# Recognition of a bacterial PIN domain by a helical minibinder

A protein surface that mixes hydrocarbon with charge poses a problem of balance. A partner gains by shielding nonpolar side chains from water, yet it pays for any charged group that it strips of water without compensation. Such was the site on this target, a bacterial nucleic acid-binding protein containing a PIN domain, where aliphatic and aromatic side chains lay among acidic and basic ones.

Target sequence: MTEKSEKYLIDSNIIIYHLNGENSATEFLRSNVSQSYISRITFIEVLSFDFMKDEKEDVLNLLRRFEIIDTTDAIAMRAIENRKLKKIKLADNIIASTAQVDDLVLVTKNIKDFNGLNVRVLNIFA

The starting minibinder, 65 residues long: VLSSLNVRYNAASFELRLIAEEDDDVAADALEALREIRRIYEEAGEGEEEAFREIRRIFEAVLNQ

All structures and binding effects described here were computed, not measured. Each variant carried a single replacement in the binder and was compared with the incumbent, the best design up to that point.

## The binder's first helix

The starting design had no reliably modelled position on the target, so its side chains could not be assigned partners.

The first replacement, L18D, was predicted to reduce binding. The variant could not be placed with confidence either. Aspartate adds a charge and suits a helix less well than leucine, and either property may have counted against it.

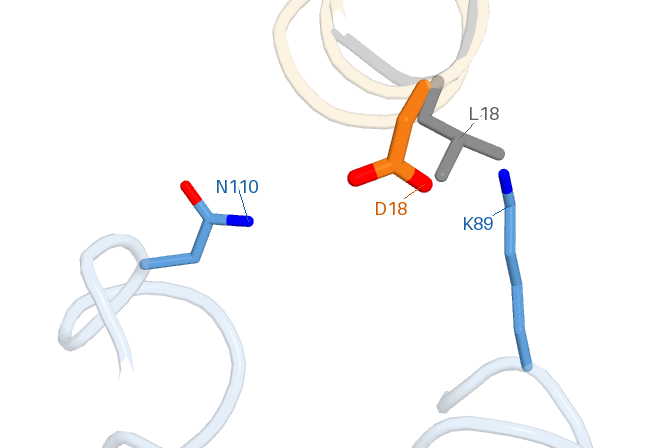
L18D with target K89 and N110, the old binder laid onto the new pose, showing the old side chain in gray, the new one in orange and target residues in blue. In every panel, a dashed line is a polar contact in that particular model; a bond that most other predictions lack is treated as absent in the text.

E21Q, when compared with the incumbent, produced looser predicted binding. Glutamine keeps roughly the shape of glutamate without its charge, which suggested that the charge was useful, although neither model was firm enough to identify a partner.

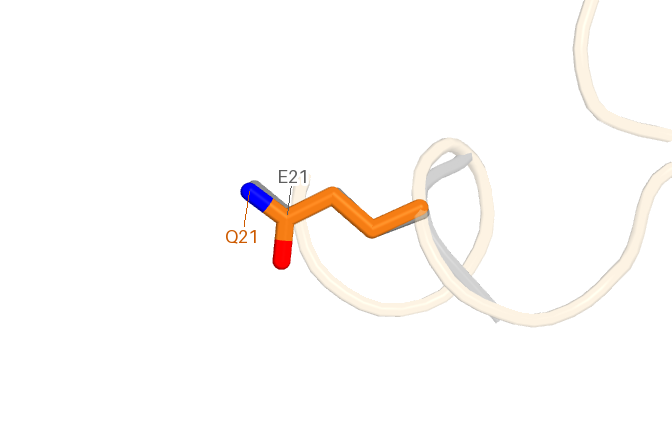
E21Q, the old binder laid onto the new pose, with no target residue near enough to be drawn.

Against the target, N10T made for a worse binder in the prediction. An amide gave way to a shorter side chain that branches next to the backbone. With both placements uncertain, the loss could not be traced to a contact.

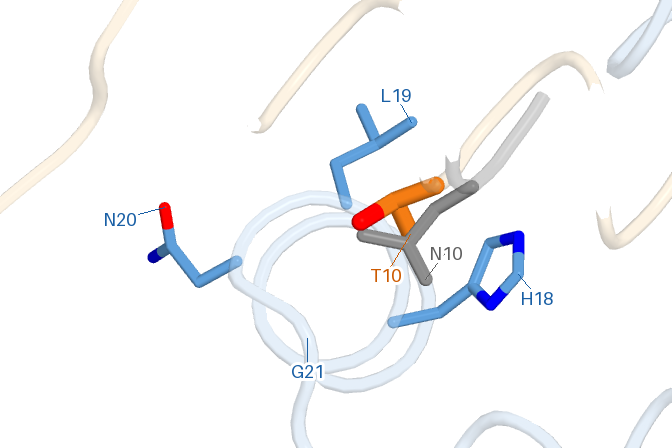
N10T with target H18, L19, N20 and G21.

The modelled interaction of the A11K variant lost strength against the incumbent. Lysine demands more room and more water than the methyl group of alanine, but no dependable pose showed whether either demand mattered.

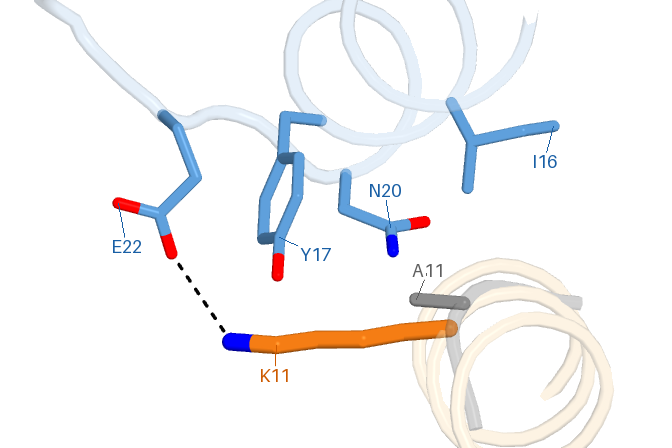
A11K with target I16, Y17, N20 and E22, the old binder laid onto the new pose.

For F14W, the prediction was reduced binding. The side chain stayed aromatic while growing larger, and the binder's position remained unresolved.

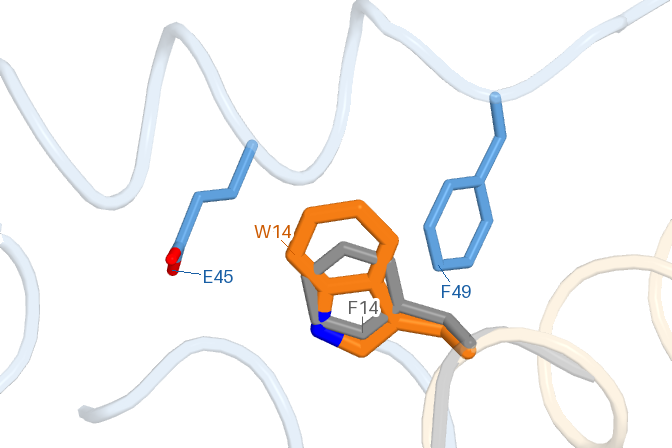
F14W with target E45 and F49, the old binder laid onto the new pose.

N10V gave looser computed binding than the incumbent. Again there were no trustworthy contacts. Valine and threonine both removed the amide and introduced a branch that helices accommodate poorly, so the two losses at this position may have shared a cause.

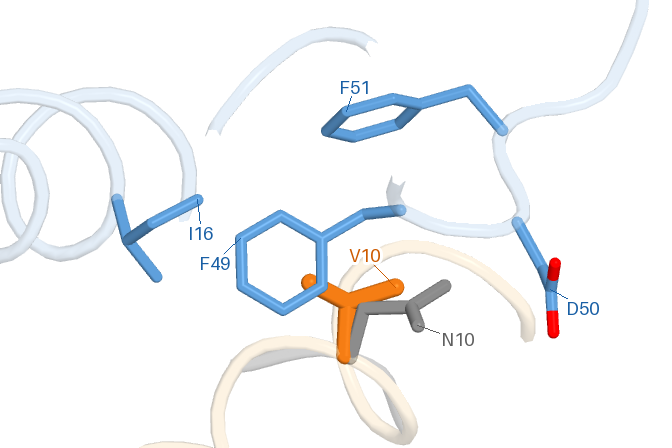
N10V with target I16, F49, D50 and F51, the old binder laid onto the new pose.

L18W yielded what was expected to be a worse binder. The indole ring offered more nonpolar surface than leucine, yet the complex still had no well-defined arrangement.

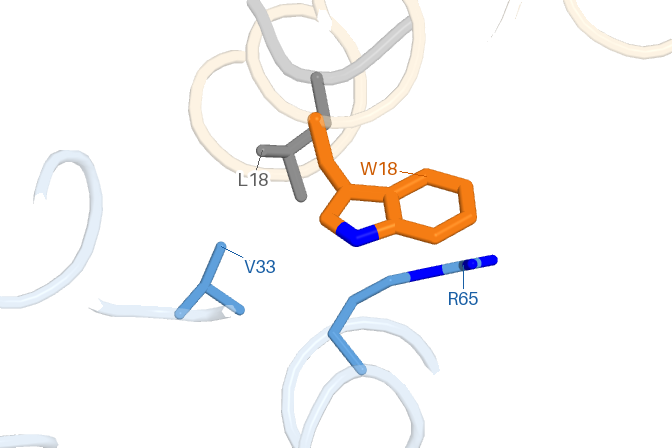
L18W with target V33 and R65.

With F14R, the predicted interaction weakened relative to the incumbent. A flexible cation replaced a nonpolar ring. Since tryptophan had also lost, the compact phenyl group may have suited this position, though the uncertain poses could not confirm it.

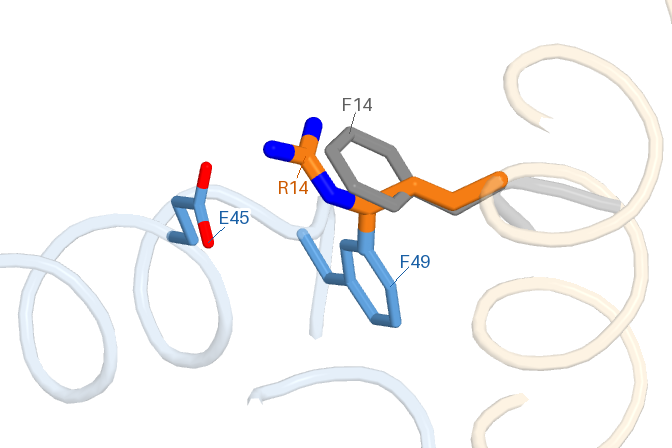
F14R with target E45 and F49, the old binder laid onto the new pose.

V7L was predicted to leave binding about the same. Lengthening the aliphatic side chain did not settle the binder's position, and the replacement was not carried forward.

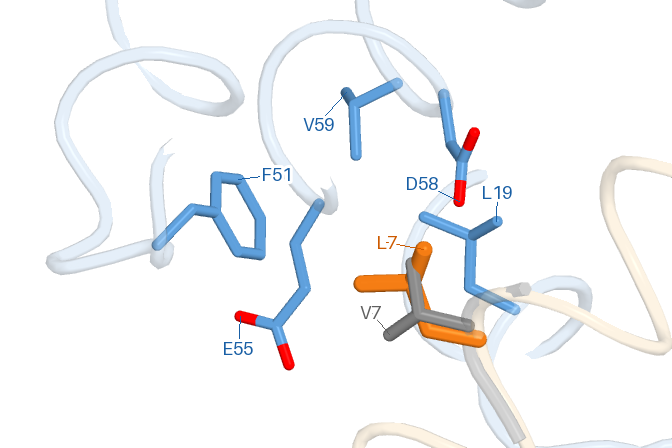
V7L with target L19, F51, E55, D58 and V59.

Set against the incumbent, L18F loosened the modelled binding. No reliable contacts explained why. Leucine had now outranked an acid and two aromatic residues at this position, and the starting design remained the incumbent.

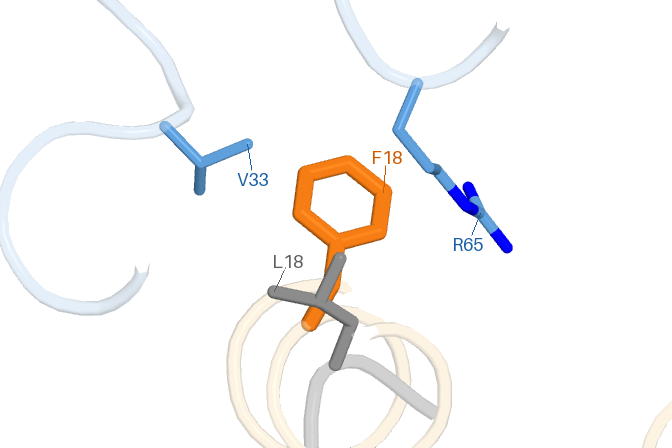
L18F with target V33 and R65.

R8L made for a far better predicted binder, and this variant became the incumbent. The complex now had a confident arrangement, in which binder L8 only grazed target D58. So slight a contact did not explain so large a gain, particularly as arginine would ordinarily seem the better neighbor for aspartate. One possible reading was that the long, charged side chain had interfered with the seating of the helix, and that leucine helped mainly by removing it.

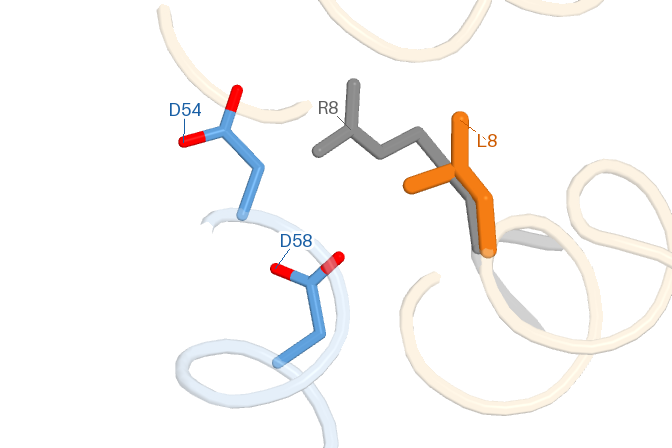
R8L with target D54 and D58.

## The third helix and the target's acidic residues

The interaction computed for the F59T variant lost a great deal of strength against the new incumbent. Binder F59 had made only glancing contact with target D58, yet with threonine the binder could no longer be placed reliably. That contact was too light to account for the loss. The phenyl ring may instead have supported the binder's own helical bundle, a role that a small polar residue would fill poorly.

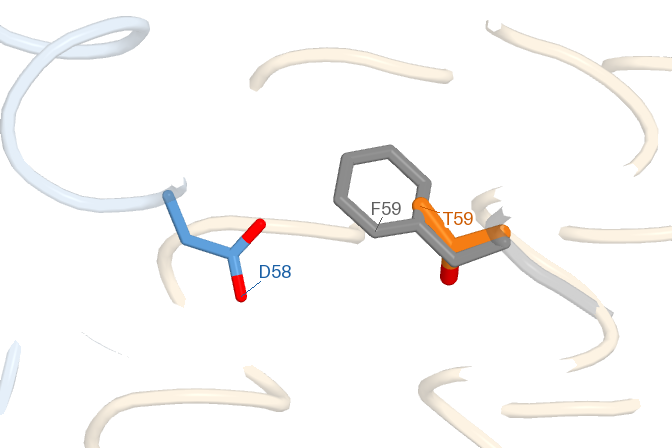
F59T with target D58.

F52Y was predicted to enhance binding, and it was carried forward with R8L. Binder F52 had scarcely reached target E55, whereas Y52 rested against it. Tyrosine keeps the aromatic ring and adds a hydroxyl group, which plausibly made it a better neighbor for a charged, hydrated side chain. The modelled change was one of closer packing, with no hydrogen bond assigned to the hydroxyl.

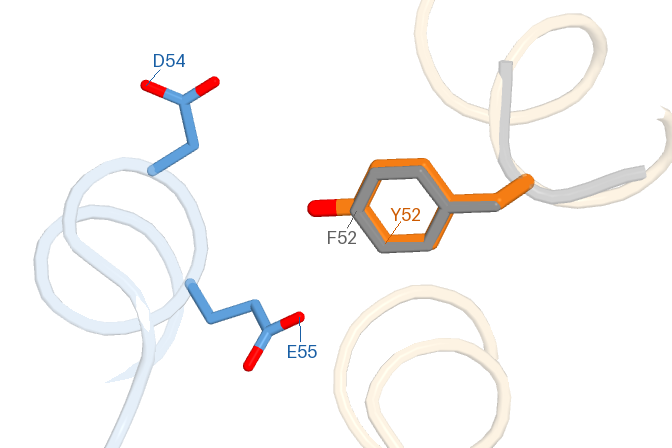
F52Y with target D54 and E55.

## The first helix along the target's nonpolar surface

F14W, now made in the incumbent that carried R8L and F52Y, produced looser predicted binding. Binder F14 had nestled among target H18, L29, R30, V33 and L62. Tryptophan retained all these neighbors and also reached target F66, so no lost contact accounted for the result. The larger ring may have fitted with some strain, or placed its polar NH in unsuitable surroundings. Phenylalanine was preferred in both backgrounds tested, and it stayed.

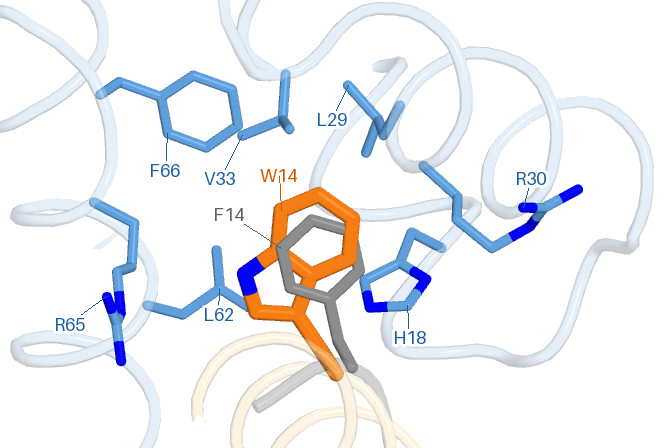
F14W with target H18, L29, R30, V33, L62, R65 and F66.

In the same incumbent, V7L made for a worse binder by prediction. Binder V7 had lain against target F51 and E55, and leucine kept those contacts while extending to target V59. Elsewhere, however, binder L2 lost its packing against target F49, as did binder A11 against target D58. The longer side chain may have nudged the helix out of place. Its neutral result in the starting design fitted this inference, since that binder had shown no settled fit to disturb.

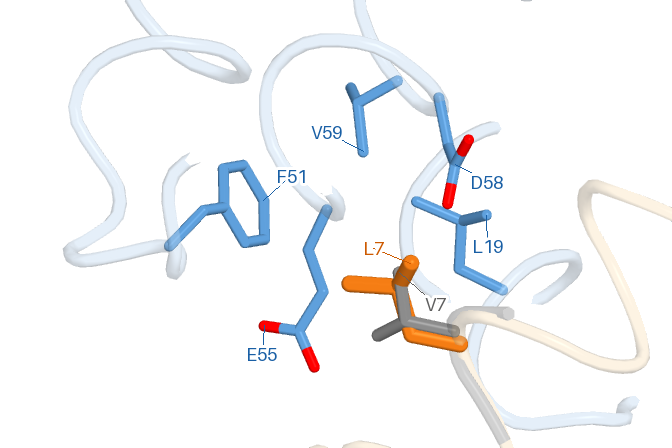
V7L with target L19, F51, E55, D58 and V59.

The predicted interaction of the N6W variant fell far below that of the incumbent. Binder N6 had only brushed target L19 and N20, and with tryptophan the complex lost its well-defined arrangement. A light contact need not imply spare room, and the bulky indole probably could not be accommodated where the helix approached the target. Asparagine was retained.

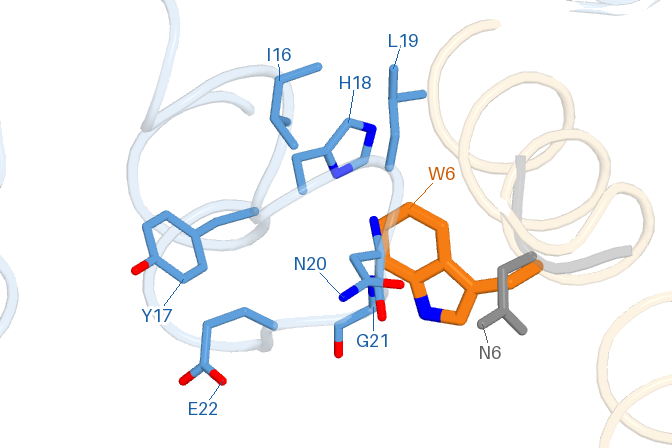
N6W with target residues I16 through E22, the variant laid onto the earlier design's pose.

## The first helix beside target R30

For R17D, the prediction was enhanced binding, and the variant became the incumbent. Binder R17 had lain against target R30, bringing like charges close together. Aspartate preserved the contact and turned it into a salt bridge. Nearby, binder L18 came to rest against target R30, and binder E21 formed its own salt bridge to that arginine. Reversing the charge appeared both to relieve a repulsion and to let target R30 engage this stretch of the helix more fully.

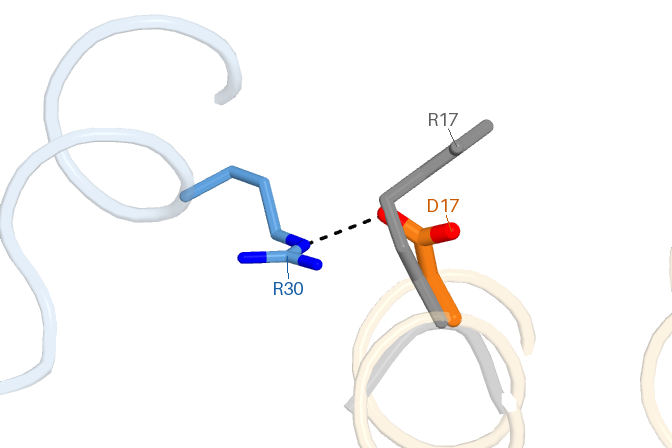
R17D with target R30.

## The interface as a whole

The best design overall combined R8L, R17D and F52Y. It was predicted to bind far better than the start, and its modelled interface was confident.

Final sequence: VLSSLNVLYNAASFELDLIAEEDDDVAADALEALREIRRIYEEAGEGEEEAYREIRRIFEAVLNQ

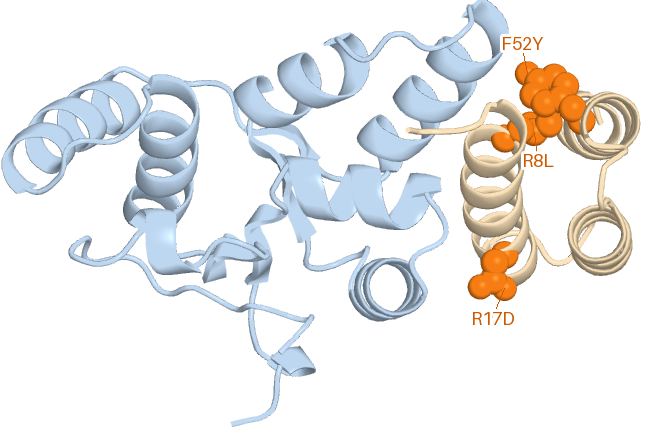
The whole final complex, with the target in pale blue, the binder in pale orange and the side chains that differ from the start as orange spheres.

The predictions favored a binder whose first helix carried most of the interface, using nonpolar side chains of moderate size. Binder F14 occupied the patch around target L29, V33 and L62, binder V7 met target F51 and E55, and the small binder A11 sat against target D58. Binder L18 lay against target R30 and R65. Ahead of the helix, binder L2 covered target I16, L19, N20, F49 and F51, although that position was never varied.

The favored polar groups complemented their neighbors. Binder N10 was hydrogen-bonded to target H18 and L19 through interactions involving the backbone, and binder S4 was hydrogen-bonded to target E55. On the basic side of the site, binder D17 and E21 paired with target R30, while binder E15 and E22 paired with target R65. On the acidic side, the third helix set Y52 against target E55 and joined R56 to target D58 in a salt bridge. The roles of binder S4, E15, E22 and R56 rested on the modelled structure alone.

The predictions also favored leucine over arginine at binder position 8 and phenylalanine over threonine at 59, both by wide margins despite little contact with the target. They argued against the bulkier residues tried at binder positions 6, 7, 11 and 14, against threonine or valine at 10, and against aspartate or an aromatic ring at 18. Beside target R30, they favored keeping the binder acidic and avoiding a positive charge.